The starting design is a 78-residue minibinder that lays one strand alongside a strand of its target, a DUF5615 domain-containing protein from Pseudomonadota.

Target sequence: MKIIIDQQLPPVLARWLRDEHDIDAVHVREIRLKDAPDHDIWLEAKRRGAVVISRDADFANFARQDVAGRLVWLRIGNCTNPELIAVFEAIWPIVWARLLDGERFVELRND

Starting binder: QRRPRPRVRTLRGVDPREVLRRLRRRHGDHVETNIITIIVYHDGDPDRPRRTIITVLIIFIVDDDGRPVEIVPPVTEQ

Structure prediction before any mutation:
């Protein structure tokens, strides 16, 4: 299973997924999609069989209307890169298990 | 908000309030918490609820700059 990290999330998240979880994860910058429209990123993710991780509500709209795509939608407020990685360290095993079980649309929010 | 407060059902016999109290006694103001809600959408399946909600309590130990240096294992409730 592949992962594409959208522009508004840091490249360190893709590296963390690769290094700590042995997941085929790339940031859009690493595949020359840094400035691509969201819909082009969505199409590329589908072509690769990849899950998009993004903060952008446009991807949530795509996921609601297109069951062939897969999304982890991050609605966590602004945080530093260390804080983001700390959150992912805690919740990623739960999210990954659900994705491996066939779930396609997951939202993460803080309260 | 209709979600119940996170409570540990004693799968390991651990009370998160007691864990927080011990950590705050040991680390003082360097204990921070975050509650993450995980929503799994099951759109288009009439035999499933529309979504599954999982609540995760995350406890951080932070340094003097507020940077996380330790994460206490998460406590979950569905």
């Amino acid at each position: 299973m592949k992962i594409i990290i959208d522009q508004q999330l840091p490249p360190v998240l893709a590296r963390w997924l690769r290094d700590e979880h042995d997941i085929d994860a790339v940031h859009v910058r690493e595949i020359r999609l840094k400035d691509a429209p969201d819909h082009d990123i969505w199409l590329e993710a589908k072509r690769r069989g990849a899950v998009v991780i993004s903060r952008d509500a446009d991807f949530a709209n795509f996921a609601r209307q297109d069951v062939a795509g897969r999304l982890v939608w991050l609605r966590i407020g602004n945080c530093t890169n260390p804080e983001l990685i700390a959150v992912f360290e805690a919740i990623w095993p739960i999210v990954w298990a659900r994705l491996l079980d066939g779930e396609r649309f997951v939202e993460l929010r803080n309260d | 908000q209709r979600r119940p407060r996170p409570r540990v059902r004693t799968l390991r016999g651990v009370d998160p309030r007691e864990v927080l109290r011990r950590l705050r006694r040991r680390h003082g103001d360097h204990v921070e918490t975050n509650i993450i809600t995980i929503i799994v959408y099951h759109d288009g399946d009439p035999d499933r609820p529309r979504r599954t909600i999982i609540t995760v309590l995350i406890i951080f130990i932070v340094d003097d700059d507020g940077r996380p240096v330790e994460i206490v294992p998460p406590v979950t409730e569905q």

All structures and binding effects described here come from computation, and none has been measured.

The binder's first strand pairs with the target through backbone hydrogen bonds, from I35, T37, I39 and Y41 to target D111, R109, E107 and F105, respectively. Because side chains alternate along a strand, binder I36 and I38 point the other way, into a hydrophobic patch that includes target V87, I91, I94 and L108. On the second strand, binder V56, I58 and F60 rest against the target's helical surface from A86 to I91. Binder R48, in a loop, forms a salt bridge with target E103. Each step is made on the best design so far, called the reference, and is compared with it.

Step 1 makes the substitutions I54E and R67T. Binder I54, on the second strand, only grazes target I94 and R98, and loop residue R67 has no lasting contact. The predicted binding verdict is steady, so the starting design remains the reference. E54 forms a salt bridge with target R98, and T67 meets target P82. Exposed charge pairs often gain little over their interactions with water, which may be the case here.

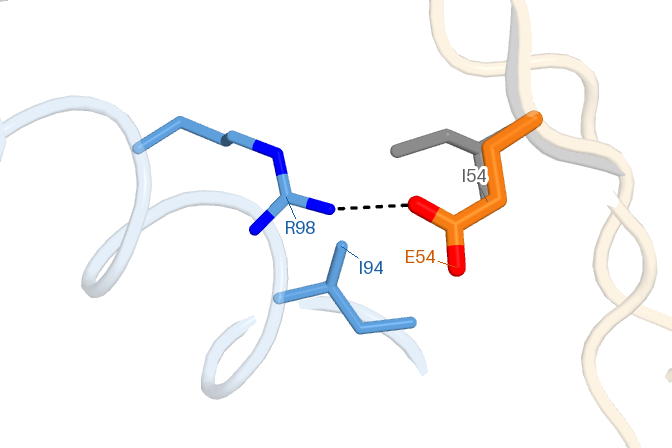
I54E beside target I94 and R98, with the old side chain in gray, the new one in orange and target residues in blue. The close-ups each come from a single predicted structure, whose polar contacts are dashed; a bond that most other predictions lack is treated as absent in the text.

Step 2 combines D43Q and T52Y. Binder D43, in the loop after the first strand, lightly brushes target R64 and R104, while T52, on the second strand, brushes R98. Given this pair, the model expects diminished binding. Q43 leans on target R104 and Y52 hardly reaches E103, but binder R48 loses its salt bridge to E103. That loss may outweigh the new contact, though neither substitution can be singled out.

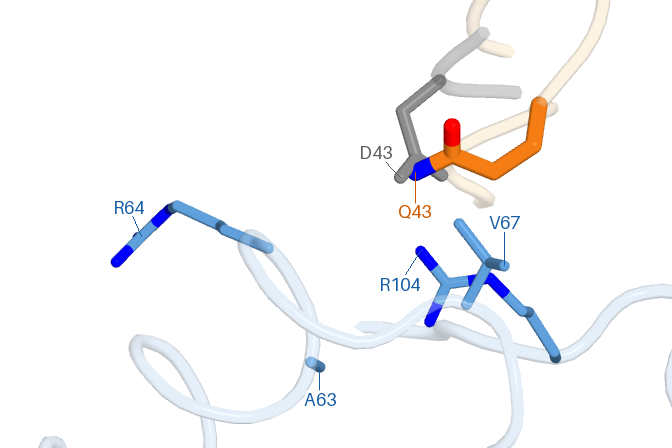
D43Q with target A63, R64, V67 and R104.

Step 3 puts V40R and Y41L into the first strand. Binder V40 lies against target E103. Y41, besides its backbone bond, rests on target F105 and hydrogen-bonds to E107. The variant is predicted to be a far poorer binder than the reference. It cannot be placed reliably on the target, so there are no new contacts to read. Losing the tyrosine ring, or bringing a positive charge near target R98, could unsettle this end of the pairing.

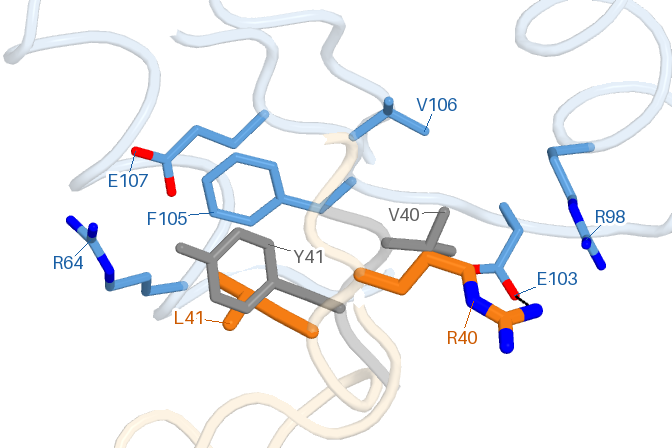
V40R and Y41L with target R64, R98, E103 and F105 to E107.

Step 4 tries V40Q with T76E. Binder V40 touches target E103, and T76, on the fourth strand, skims target I94. The computed verdict is no real change in binding, and the reference stays. Q40 reaches both R98 and E103 on the target, E76 finds no regular partner, and binder I38 and V56 lose some hydrophobic contacts. Position 40 appears able to accept a neutral polar side chain, which suits its charged surroundings.

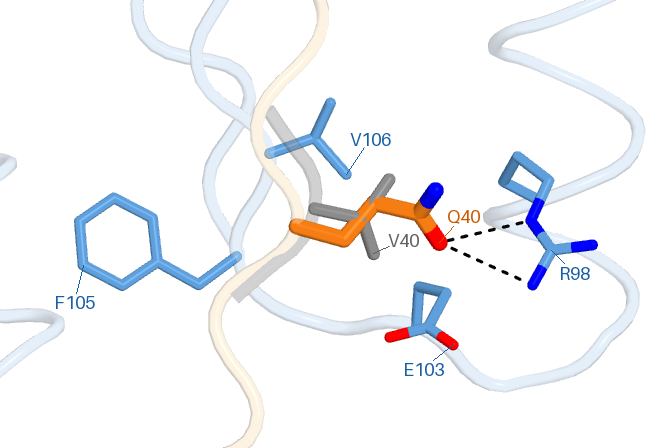
V40Q among target R98, E103, F105 and V106.

Step 5 brings I38L, D43F and I58L together. Binder I38 sits against target I91, I94, V95 and L108, D43 grazes R64 and R104, and I58 covers V87 and A90. With these substitutions, the model expects improved binding, and all three carry forward in the new reference.

L38 now lies on V106 and L108 of the target strand, while L58 adds target I91 to its contacts. F43 settles against target R64 and F105, plausibly because an aromatic ring suits both a neighboring ring and the flat end of an arginine. The two leucines may also share the hydrophobic patch more comfortably. This step alone cannot divide the credit.

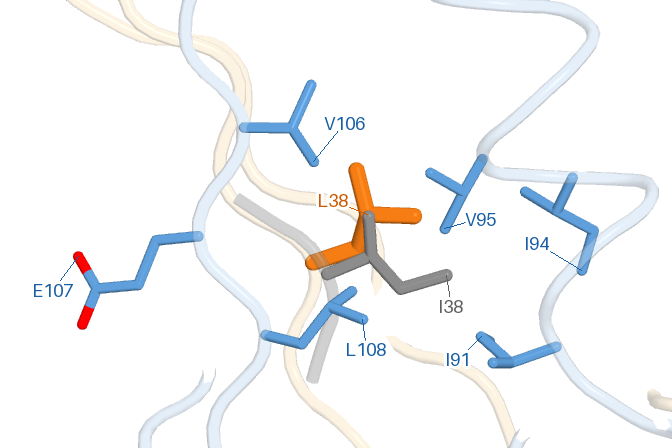
I38L with target I91, I94, V95 and V106 to L108.

Step 6 introduces T37N and L38N. Binder T37 makes a backbone bond to target R109, and L38 contacts V106 and L108. The prediction is a much poorer binder than the reference. N37 keeps the backbone bond, but N38 retains only L108. The likelier cause is position 38, where a polar amide would give up water for a greasy surface that offers few hydrogen bonds in return. Asparagine also favors strands less than either residue it replaces.

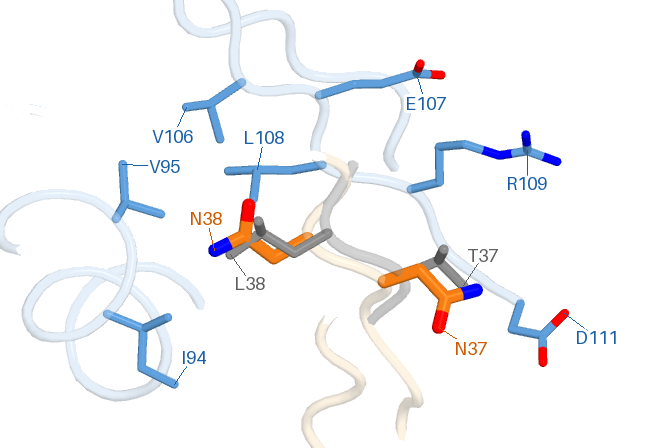
L38N and T37N with target I94, V95, V106 to R109 and D111.

Step 7 pairs I39Y with T76Q. Binder I39 lies against target E107 and bonds to its backbone, while T76 just reaches I94. The modelled binding verdict is steady, and neither is kept. Y39 preserves the E107 contacts, extends onto target R109 and hydrogen-bonds to D111, while Q76 stays marginal. The added contacts bring no evident benefit, perhaps because water already satisfies these charged residues.

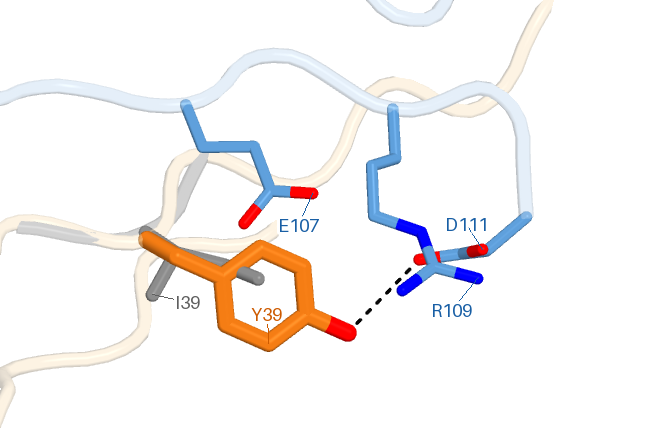
I39Y alongside target E107, R109 and D111.

Step 8 makes T37I and restores two starting residues through L38I and F43D. Binder T37 pairs with target R109, L38 touches V106 and L108, and F43 touches R64 and F105. Given these changes, binding is expected to weaken. I37 adds a contact with target D111, I38 returns to its original partners, and D43 trades the ring's packing for a salt bridge with target R104. Since L58 is still present, the result suggests that L38, F43 or both contributed to the gain in step 5.

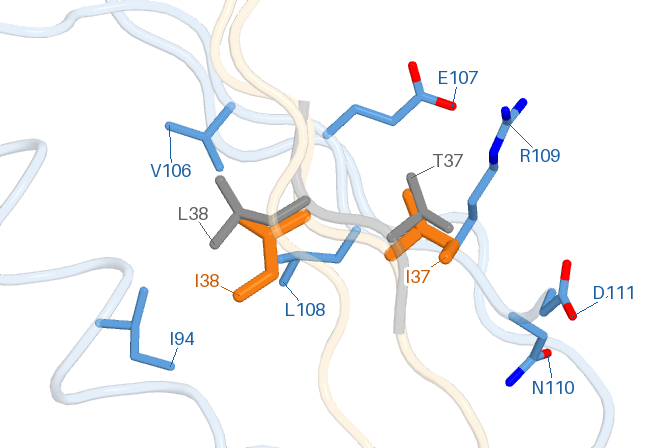
L38I and T37I with target I94 and V106 to D111.

Step 9 shortens two side chains with I39V and I54S. Binder I39 contacts target E107, and I54 has only a glancing contact with R98. The variant is predicted to bind on par with the reference, which is retained. V39 and S54 reproduce the contacts of the residues they replace, so isoleucine's extra bulk seems dispensable at both sites.

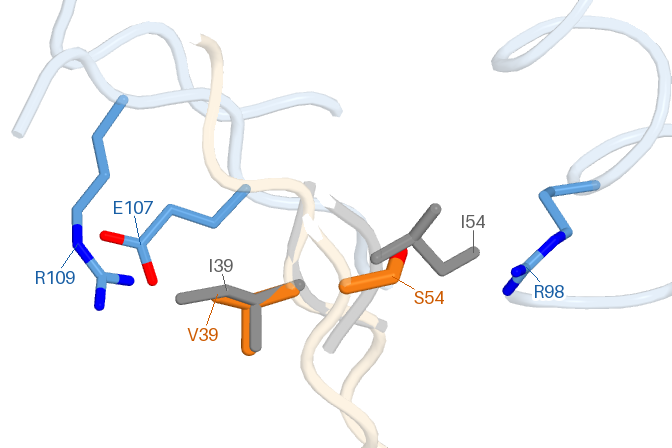
I39V and I54S with target R98, E107 and R109.

Step 10 combines R5H, L38K and L58W. In the reference, binder loop residue R5 forms a salt bridge with target E20, L38 rests on V106 and L108, and L58 rests on V87, A90 and I91. The predicted verdict is sharply worsened binding, and no trustworthy bound arrangement emerges. A lysine charge in the hydrophobic patch is a plausible cause, in keeping with step 6. Crowding by tryptophan or removal of the arginine could also contribute.

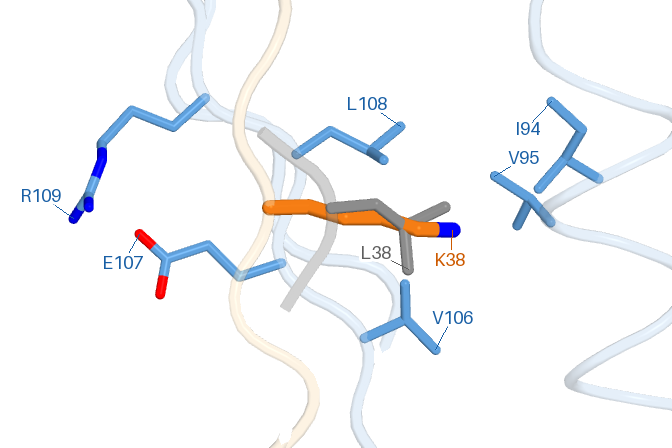
L38K laid onto the reference's pose, with target I94, V95 and V106 to R109.

Step 11 tries T37I, I39Y and F43D. Binder T37 and I39 pair with target R109 and E107, and F43 lies on R64 and F105. The model expects diminished binding from this combination. I37 gains target D111, Y39 gains R109, and D43 touches V67 and forms a salt bridge with R104. Binder R48 lets go of target E103. With L38 intact and I39Y tolerated earlier, suspicion falls on F43D, although T37I accompanies it both here and in step 8.

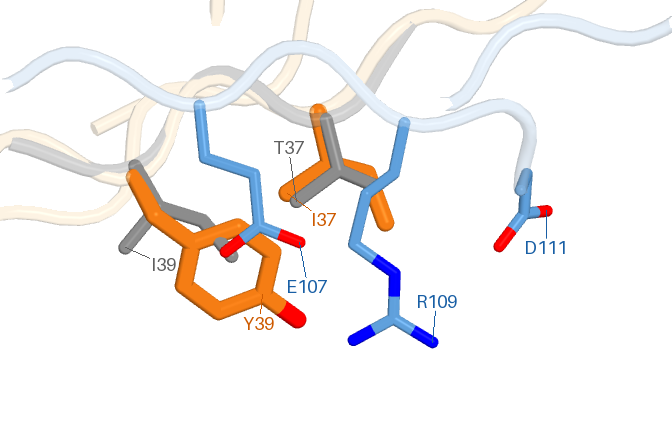
I39Y and T37I next to target E107, R109 and D111.

Step 12 makes Y41W and F43M. Both of the old binder rings contact target F105, with Y41 also bonding to E107 and F43 touching R64. In the model, this binder is likely on par with the reference, and it is not carried forward. W41 and M43 keep all those interactions. Position 43 therefore seems to need a sizeable nonpolar side chain, which does not have to be aromatic.

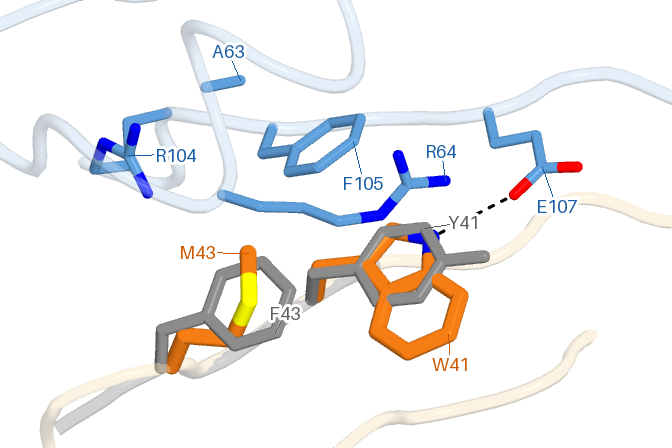
F43M and Y41W with target A63, R64, R104, F105 and E107.

Step 13 swaps two first-strand residues through I35T and T37I. Binder I35 by now only skims target R109, N110 and D111, while T37 holds its backbone bond to R109. The computed verdict is improved binding, and this design becomes the reference.

T35 sits against target D111 and restores the backbone bond to it. I37 keeps its own backbone bond and adds side-chain contact with R109 and D111. Both residues are branched near the backbone, which favors a strand. Threonine may better suit the target's polar chain end, while isoleucine can cover the hydrocarbon stem of R109. The gain belongs to the pair, but it makes T37I a less likely cause of the losses in steps 8 and 11.

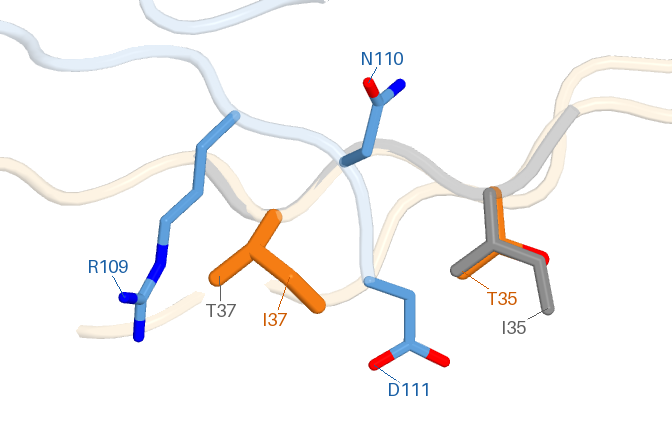
T37I and I35T beside target R109, N110 and D111.

Step 14 applies I39Y and G44P. Binder I39 contacts target E107, and loop residue G44 grazes V67. Given these two, the model expects greatly diminished binding. Y39 adds target R109 and P44 still only grazes V67, but binder R48 loses its salt bridge to E103 and binder L58 loses I91. Proline allows far fewer backbone shapes than glycine and may distort the loop. I39Y was tolerated in step 7, though it did not then have I37 as a neighbor.

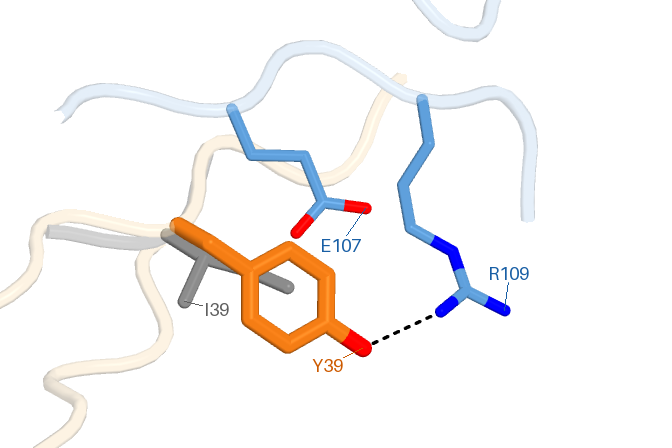
I39Y with target E107 and R109.

Step 15 uses I39Y, G44P and D45E. Binder I39 and G44 start from the same contacts with target E107 and V67, and loop residue D45 has no consistent partner. The prediction is a poorer binder than the reference, by a smaller margin than in step 14. Y39 again reaches target R109, which binder I37 now loses, and the salt bridge from binder R48 is again missing. Neither P44 nor E45 holds on to the target, and the contacts do not clearly explain the milder loss.

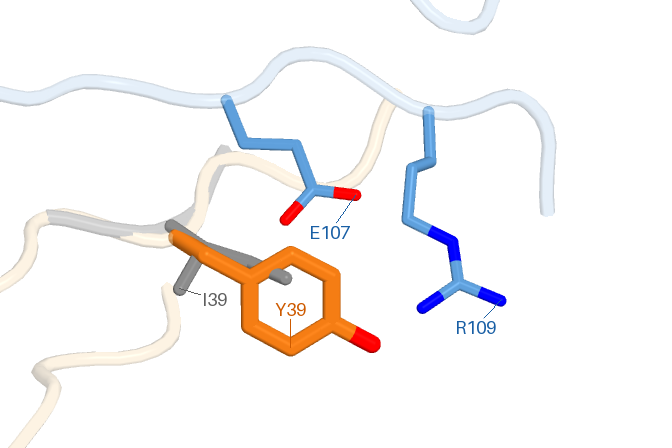
I39Y in this variant, beside target E107 and R109.

Step 16 makes I36E and F43N. Binder I36 rests on target L108, and F43 on R64 and F105. The modelled verdict is much worse binding, with no dependable placement on the target. Both substitutions replace nonpolar packing with polar groups, and the glutamate would face the hydrophobic side of the interface. Either could be responsible.

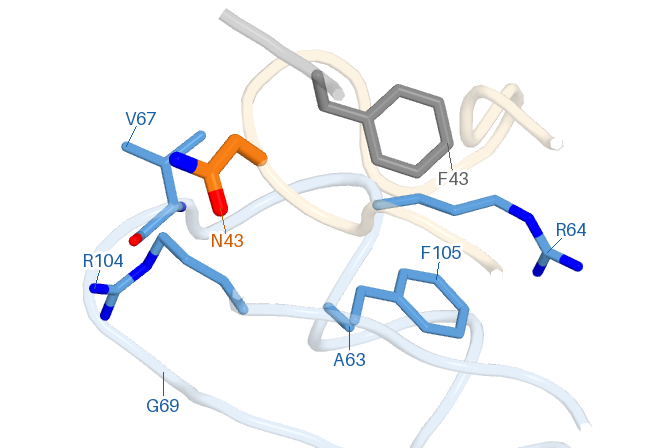
F43N laid onto the reference's pose, with target A63, R64, V67, G69, R104 and F105.

The best design overall is the one from step 13, which carries I35T, T37I, I38L, D43F and I58L. It is predicted to bind far better than the starting design, and its interface is modelled with confidence.

Final binder: QRRPRPRVRTLRGVDPREVLRRLRRRHGDHVETNTIILIVYHFGDPDRPRRTIITVLLIFIVDDDGRPVEIVPPVTEQ

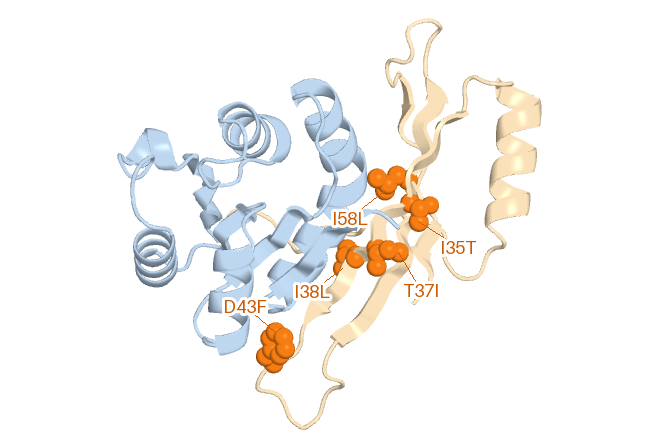
The whole final complex, with the target in pale blue, the binder in pale orange and side chains that differ from the start as orange spheres.

For this target, the predictions favor a binder strand whose positions 35, 37, 39 and 41 pair with the target backbone from D111 to F105. Threonine at 35 and isoleucine at 37 work well together. Position 39 accepts isoleucine or valine and shows no benefit from tyrosine, while 41 suits a hydrogen-bonding aromatic residue, tyrosine or tryptophan. The strand's other face does best with hydrophobic side chains, I36 on target L108 and L38 on V106 and L108, supported by binder V56, L58 and F60 on the helical surface. At 43, phenylalanine or methionine covers target R64 and F105.

The predictions disfavor variants with polar or charged residues at binder positions 36, 38 or 43, proline at 44, or V40R together with Y41L, although each was tested only in combination. The salt bridge from binder R48 to target E103 also looks worth preserving, since it disappears in several of the poorer variants. New salt bridges at the rim bring no clear predicted gain and do not appear to make up for lost nonpolar packing.